Designing an antibody Fv against an acidic face of a cupin

The site on this target, a cupin from Halobacteria, posed a problem of charge. Its strands and loops were crowded with aspartate and glutamate, whose carboxylates are costly to pull out of water unless a binder replaces the interactions they lose.

Target sequence, possibly one domain of the protein: MTLDAGEAVAAHDHPEREIVLYLIEGAIELTLDDEEYDLTAGDIVRFDGRREVSPRAIEPSVALILLAERSSD

Starting Fv: VH: QVQLVQSGAEVKKPGASVKVSCRASGYTFTGDRISWVRQAPGQGLEWMGWINANSGVTDYSQKLQGRVTMTTDTSTNTVYMELRTLQSDDTAVYYCARESYDPRTKRRKGGLDVWGQGTTVTVSS VL: DVVMTQSPLSLPVTLGQPASISCRSSQSLLSSFAYLVVNWFQQGPGQSPRRLIYKVSDRDSGVPDRFSGSGSGTDFTLKISRVEAEDVGVYYCMQHFQGRYTFGGGTKVEIK

Predicted structure:
């Protein structure tokens, strides 16, 4: 995922997934439901895919996003 | 007790620059954002931007982009706001205000919970 | 950026009577929970602003229970159940969704 400065992704979810976001470059304001997170290069965030997520890039940003199936037994 | 302590009043001529300081007292910055908010005489509050007091990442209001620079000095627990090319309509009280941050979770804890006392900047010929 | 519009601009109130201040955002905040980034501030004469309410309805420490906040979507309200002389000042709403802050224009509360 590449975002220009000021670019945001509208709130969305990924039901039945676990999400890992690794910020490679830049700075992101990450909104998860009613919580706001301050991410900079090198930060890693893992969260339940049922949460609403909306990233906004403060600086030009590059992130790796992994969508993993939840373990269930 | 947690306080933000600002530098004293400034009088400037048009075209000059001003640099206002904001020092945390009673705690040490751990990733807090410090916003700068100004208020012209008889007017409302105008957000200018914020700086992350530890990383130095900034986000400025579009109106002031190109004229404002915010910096941080973690060794003195202080942030600075510099406004360049001053005009008479930049006459205002300038406030710094904190949004606290949990460094373990990277979570913002809400908006502007602690305010500085304000710094009056007067721009006149 | 999101514009916050307050009404009324001036609110003369009789001591002991209720007061209500309205704030509207120019757009619905972008998620089911984004409305929770609305705060209210009080600024007494000659003073720095003080946060009263965060997350739409949560009172800050030391804020009297006569102050309450509510709202969702684009419409937010600050209520003072019984105005006291010390409540004189200017009240501001603010949103901080995704780290971009915008204030309402302010509402001046006066005792008539």
């Amino acid at each position: 995922m590449t975002l220009d400065a000021g670019e945001a992704v509208a709130a969305h979810d990924h039901p039945e997934r676990e999400i890992v976001l690794y910020l490679i470059e830049g700075a992101i304001e990450l909104t998860l439901d009613d919580e706001e997170y301050d991410l900079t290069a090198g930060d890693i965030v893992r969260f339940d895919g049922r949460r609403e997520v909306s990233p906004r890039a403060i600086e030009p940003s590059v992130a790796l996003i992994l969508l993993a199936e939840r373990s269930s037994d | 007790q947690v306080q933000l302590v600002q530098s004293g009043a400034e009088v400037k001529k048009p075209g000059a620059s001003v640099k206002v300081s904001c020092r945390a007292s009673g705690y040490t910055f751990t990733g807090d954002r410090i916003s700068w908010v100004r208020q012209a005489p008889g007017q409302g509050l105008e957000w200018m931007g914020w700086i992350n007091a530890n990383s130095g990442v900034t986000d400025y209001s579009q109106k002031l982009q190109g004229r404002v620079t915010m910096t941080t000095d973690t060794s003195t627990n202080t942030v600075y706001m510099e406004l360049r090319t001053l005009q008479s309509d930049d006459t205002a009280v300038y406030y710094c205000a904190r949004e606290s941050y949990d460094p373990r979770t990277k979570r913002r804890k809400g908006g502007l919970d602690v305010w500085g006392q304000g710094t009056t900047v007067t721009v006149s010929s | 950026d999101v514009v916050m519009t307050q009404s009324p601009l001036s609110l003369p109130v009789t001591l002991g009577q209720p007061a209500s201040i309205s704030c509207r955002s120019s757009q619905s905040l972008l998620s089911s929970f984004a409305y929770l980034v609305v705060n209210w501030f009080q600024q007494g004469p000659g003073q720095s602003p003080r946060r009263l309410i965060y997350k739409v309805s949560d009172r800050d420490s030391g804020v009297p229970d006569r102050f309450s906040g509510s709202g969702s979507g684009t419409d937010f309200t600050l209520k003072i159940s019984r105005v006291e002389a010390e409540d004189v000042g200017v009240y501001y709403c603010m949103q901080h969704f995704q780290g971009r802050y915008t204030f309402g224009g302010g509402t001046k509360v006066e005792i008539k």

All structures and binding effects described here were computed rather than measured. HC and LC mark the binder's heavy and light chains, each numbered sequentially rather than by an antibody scheme. Each variant was made from, and compared with, the best design so far, called the parent sequence.

Variant 1. LC V37D/H96L changed two residues near target E36: LC V37 had grazed it, and LC H96 had hydrogen-bonded to it. The calculation strongly disfavored the pair, which was discarded. No reliable pose emerged. Adding a carboxylate beside target E36 while removing a hydrogen-bond partner plausibly hurt, although the two effects could not be separated.

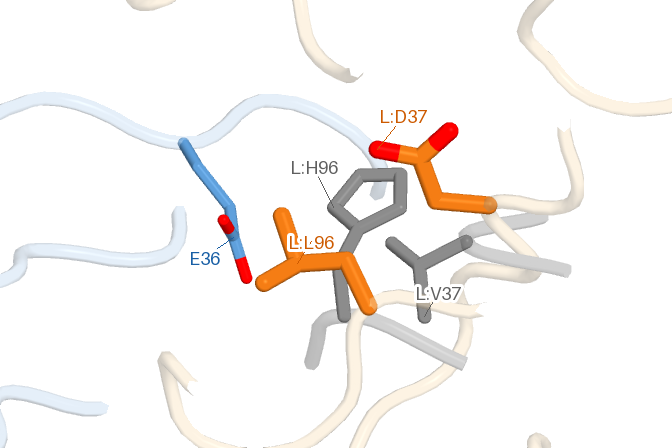
LC V37D/H96L near target E36, with old side chains in gray, new ones in orange and target residues in blue. In every panel, a dashed line is a polar contact in that particular model; the text counts only contacts that most of the models share.

Variant 2. HC V57L lengthened a CDR-H2 side chain that had rested against target A27 and E59. The modelled interaction got stronger, and the mutation entered the parent sequence. The leucine lay against target I58 and E59, while HC N52 lost its hydrogen bond to target D38. Reaching the nonpolar isoleucine probably outweighed that loss.

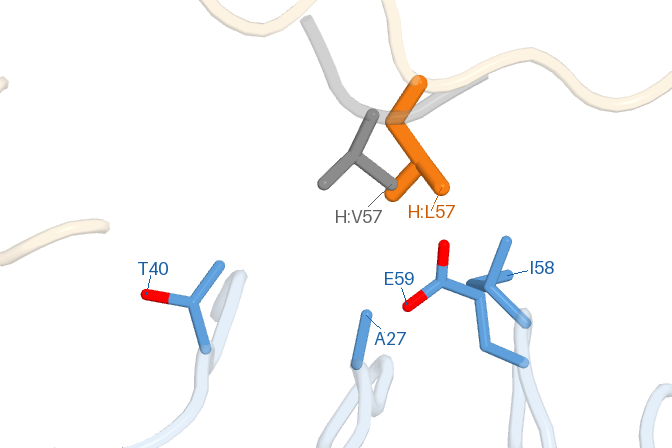
HC V57L with target A27, T40, I58 and E59.

Variant 3. HC R108N was paired with LC S31M. In CDR-H3, HC R108 had formed salt bridges with target E29, E36 and D38, plus a backbone hydrogen bond with E36. In CDR-L1, LC S31 had only brushed target A11, D33 and E52. The variant underperformed badly in silico and was dropped. It could not be placed with confidence, and the likelier cause was removing a positive charge from the acidic cluster.

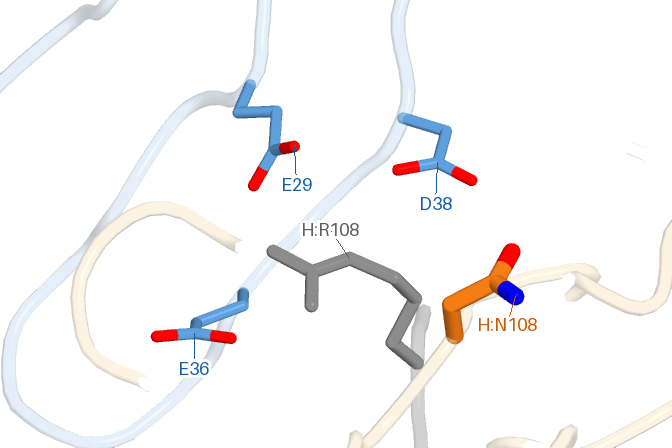
HC R108N laid onto the parent's pose, with target E29, E36 and D38.

Variant 4. HC D59S replaced the CDR-H2 aspartate that had made a salt bridge with target R56. This was predicted to diminish binding, so the aspartate stayed. Serine found no lasting contact, HC L57 slipped off target E59, and LC Q98 lost hydrogen bonds to target E36 and the backbone of target S54. The salt bridge apparently helped hold neighbouring contacts in register.

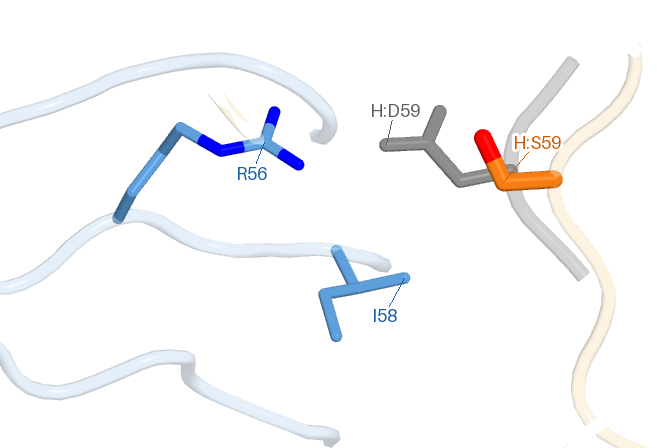
HC D59S with target R56 and I58.

Variant 5. HC R108S changed only the arginine that had bridged target E29, E36 and D38. The result was far inferior by the score and was rejected. No trustworthy pose remained, showing that this one replacement was enough to upset the model. A short, neutral serine presumably could neither span the carboxylates nor offset their charge.

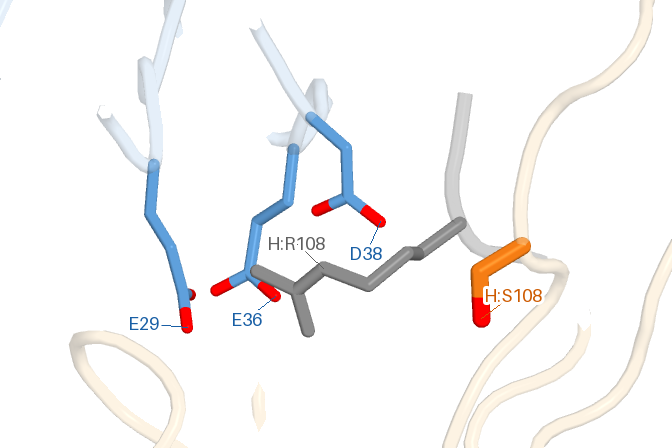
HC R108S laid onto the parent's pose, with target E29, E36 and D38.

Variant 6. HC R107H came with LC L36I/R100N. HC R107 had lain against target E35 and Y37, forming a salt bridge with the former. LC L36 had touched target D34, and LC R100 had pressed against the like-charged target R56. Predicted binding was about unchanged, and the parent sequence was retained. Histidine kept only the contact with target Y37, and neither new LC residue engaged steadily. Elsewhere, HC Y101 gained a hydrogen bond to the backbone of target D38, HC K106 met target L39, and LC Y35 replaced LC F33 against target D33, while LC S32 lost its hydrogen bonds to target E52. Gains, perhaps including reduced repulsion, seemed to balance losses.

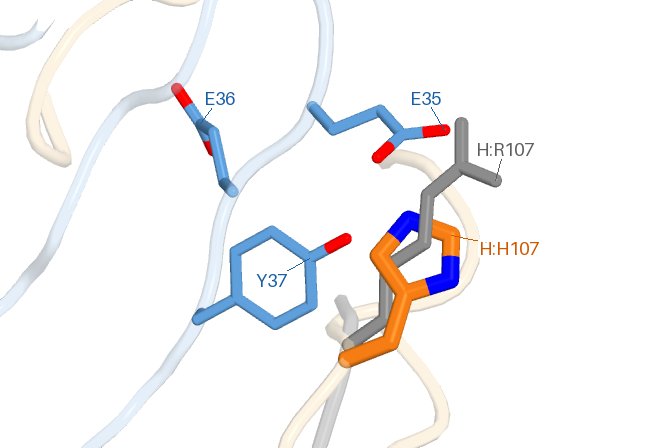
HC R107H with target E35, E36 and Y37.

Variant 7. HC R33K/R107N was combined with LC Q98W. HC R33, in CDR-H1, had formed salt bridges with target E29 and D38, and HC R107 had engaged target E35 and Y37. LC Q98, in CDR-L3, had hydrogen-bonded to target E36, S54 and R56. The modelled interaction got much weaker, and nothing was kept. Without a dependable pose, lost salt bridges and a bulky indole in a polar network were both possible explanations.

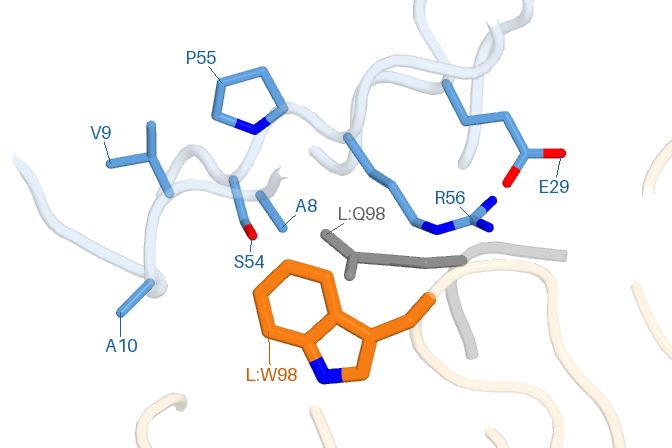
LC Q98W with target residues including E29, S54, P55 and R56.

Variant 8. HC T58Q/K106G altered a threonine that had skimmed target I58 and a CDR-H3 lysine that had made a salt bridge with target D43 and a backbone pairing with target D38. The calculation disfavored the variant, leaving the parent sequence in place. Glutamine stayed peripheral, while glycine merely grazed target E36, Y37 and D38. The lost lysine contacts were the likely cause, though that mutation was not tested alone.

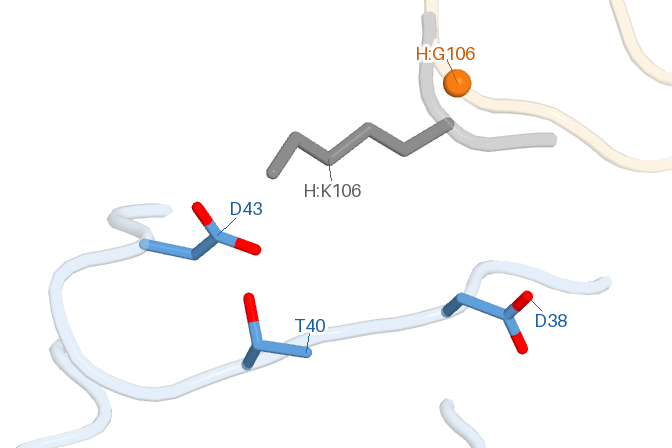
HC K106G with target D38, T40 and D43.

Variant 9. LC S31Y/F97L enlarged the serine lying lightly against target A11, D33 and E52, and replaced the CDR-L3 ring that had covered target T31. Together they were predicted to diminish binding sharply and were set aside. No convincing pose was found. Crowding by tyrosine or poorer packing by leucine could have been responsible.

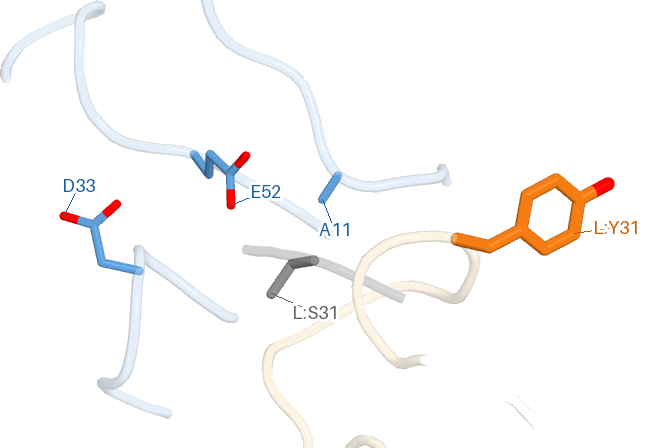
LC S31Y laid onto the parent's pose, with target A11, D33 and E52.

Variant 10. LC S31A/S32R/R100P changed that same lightly touching serine, its neighbour that had hydrogen-bonded to target E52, and the arginine beside target R56. The variant was inferior by the score and went no further. Alanine and the new arginine only brushed target E52, proline made no stable contact, and the LC Q98 backbone lost its hydrogen bonds to target E36 and R56. Proline may have distorted CDR-L3, and placing a positive charge near an acid had not produced a salt bridge.

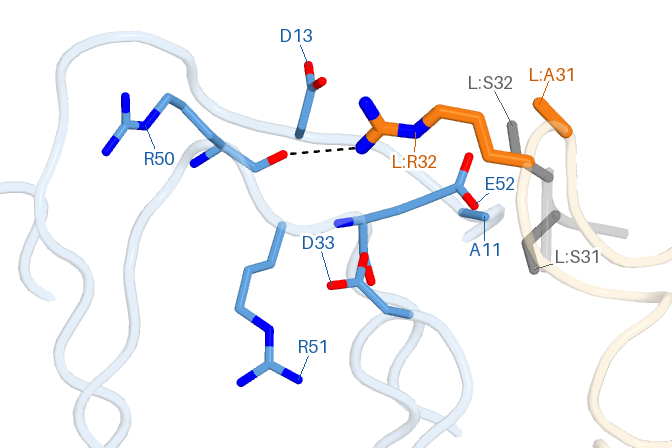
LC S31A/S32R with target residues including A11, D33 and E52.

Variant 11. HC R107V/R108K accompanied LC H96Y. HC R107 had contacted target E35 and Y37, HC R108 had bridged target E29, E36 and D38, and LC H96 by now only skimmed target E36. This combination greatly underperformed in silico and was abandoned. It gave no reliable pose. Lysine may have lacked the reach and hydrogen-bonding breadth of arginine, but the other mutations clouded that inference.

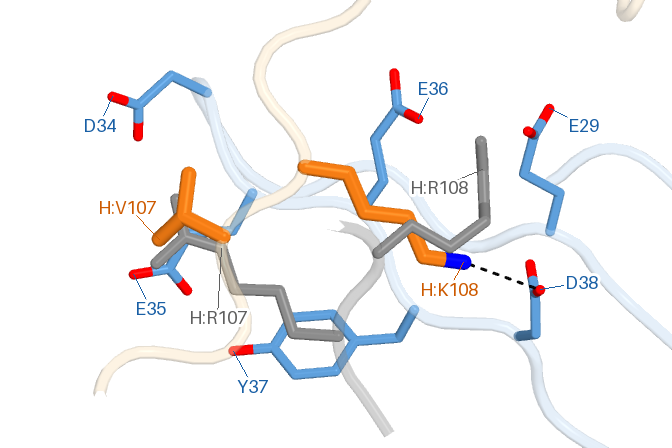
HC R107V/R108K with target residues including E29, E35, E36, Y37 and D38.

Variant 12. LC S32I put a branched hydrocarbon where serine had hydrogen-bonded to target E52 through both backbone and side chain. The calculation heavily disfavored it, and serine was kept. The complex could not be modelled confidently. Because variant 6 had lost the same bonds at little net cost, the bulk of a nonpolar group among carboxylates probably mattered too.

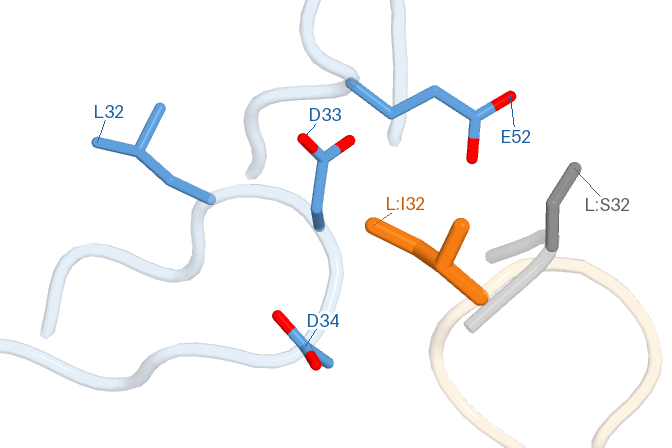
LC S32I with target L32, D33, D34 and E52.

Variant 13. LC S31G/V37F changed two CDR-L1 residues with marginal contacts, the serine near target A11, D33 and E52 and the valine near target E36. The pair was predicted to boost binding, and both joined the parent sequence. Glycine remained marginal, whereas phenylalanine settled against target T31, D34 and E36. The ring likely filled spare space without the repulsion expected from aspartate in variant 1, though glycine may also have helped.

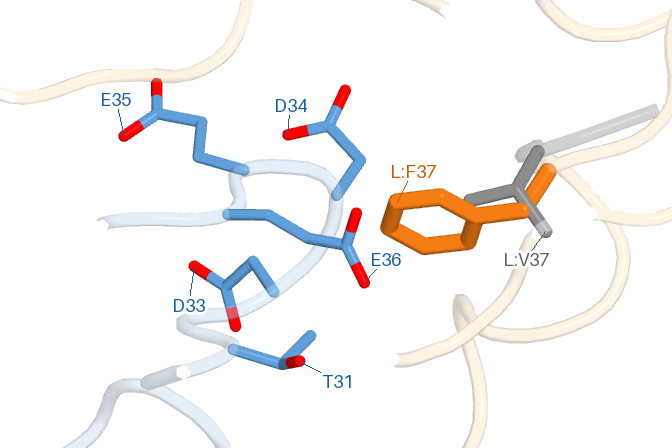
LC V37F with target T31, D33, D34, E35 and E36.

Variant 14. LC L30G/F33Y/D58N replaced a leucine that had grazed target A11, a phenylalanine lying on target D33 and D34, and a CDR-L2 aspartate with no persistent contact. The variant outperformed the parent sequence in silico and took its place. Tyrosine kept the ring's contacts and reached target E52, while the other new residues made no steady contact. LC K55 gained a hydrogen bond to the backbone of target D34. Wider packing, that bond and reduced negative charge could each have contributed.

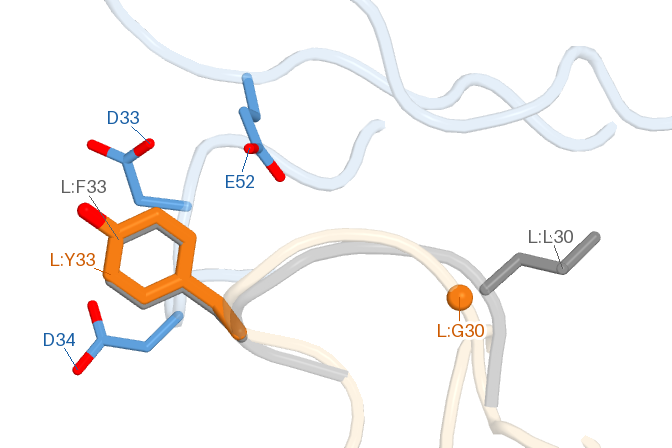
LC L30G/F33Y with target D33, D34 and E52.

Variant 15. HC R33H was joined by LC Y33N/K55N. HC R33 had paired with target E29 and D38, LC Y33 had covered target D33, D34 and E52, and LC K55 had held target D34 by a salt bridge and a hydrogen bond. The modelled interaction became far weaker, and the mutations were not retained. Histidine hydrogen-bonded to target D38 and LC N33 to target D33, but LC N55 disengaged and the LC G99 backbone lost a hydrogen bond to target E29. Neutral hydrogen bonds seemed poor substitutes for salt bridges and aromatic packing.

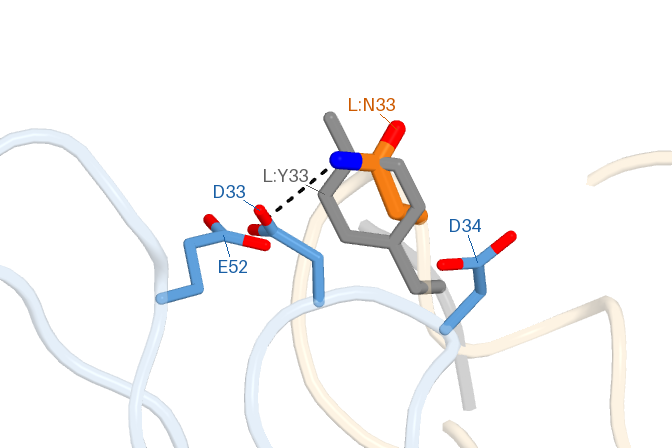
LC Y33N with target D33, D34 and E52.

Variant 16. HC R33Y and LC G31D replaced the arginine bridging target E29 and D38 and the glycine skirting target A11 and E52. By the score the variant was far inferior, so the parent sequence stood. Tyrosine touched and hydrogen-bonded to target D38, while aspartate sat against the like-charged target E52. HC R108 lost its hold on target D38, and LC Y33 left target E52. Lost attraction and added repulsion probably acted together.

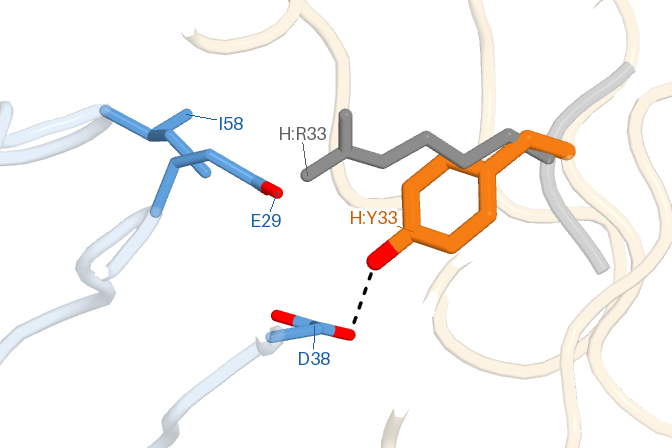
HC R33Y with target E29, D38 and I58.

The best design overall was variant 14, carrying HC V57L and LC L30G/S31G/F33Y/V37F/D58N. It far outperformed the starting Fv in silico, although its predicted interface was only moderately confident.

Final Fv: VH: QVQLVQSGAEVKKPGASVKVSCRASGYTFTGDRISWVRQAPGQGLEWMGWINANSGLTDYSQKLQGRVTMTTDTSTNTVYMELRTLQSDDTAVYYCARESYDPRTKRRKGGLDVWGQGTTVTVSS VL: DVVMTQSPLSLPVTLGQPASISCRSSQSLGGSYAYLFVNWFQQGPGQSPRRLIYKVSNRDSGVPDRFSGSGSGTDFTLKISRVEAEDVGVYYCMQHFQGRYTFGGGTKVEIK

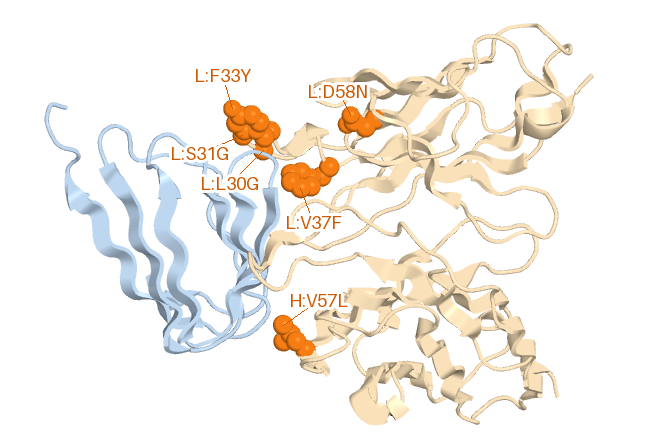
The whole final complex, with the target in pale blue, the binder in pale orange and side chains that differ from the start as orange spheres.

Against this target, the predictions favored precisely placed charges. Arginine at HC 108, facing target E29, E36 and D38, and aspartate at HC 59, facing target R56, were supported by single mutations. Combined mutations also pointed to arginine at HC 33 and lysines at HC 106 and LC 55. Around these, the calculation preferred added packing from leucine at HC 57 and, less cleanly isolated, aromatic rings at LC 33 and LC 37. It favored a small, polar serine at LC 32, and the best design retained LC F97 and the hydrogen-bonding LC Q98. The predictions argued against removing the central salt bridges, adding bulk at LC 32 or possibly LC 31, and setting new carboxylates beside target E36 or E52.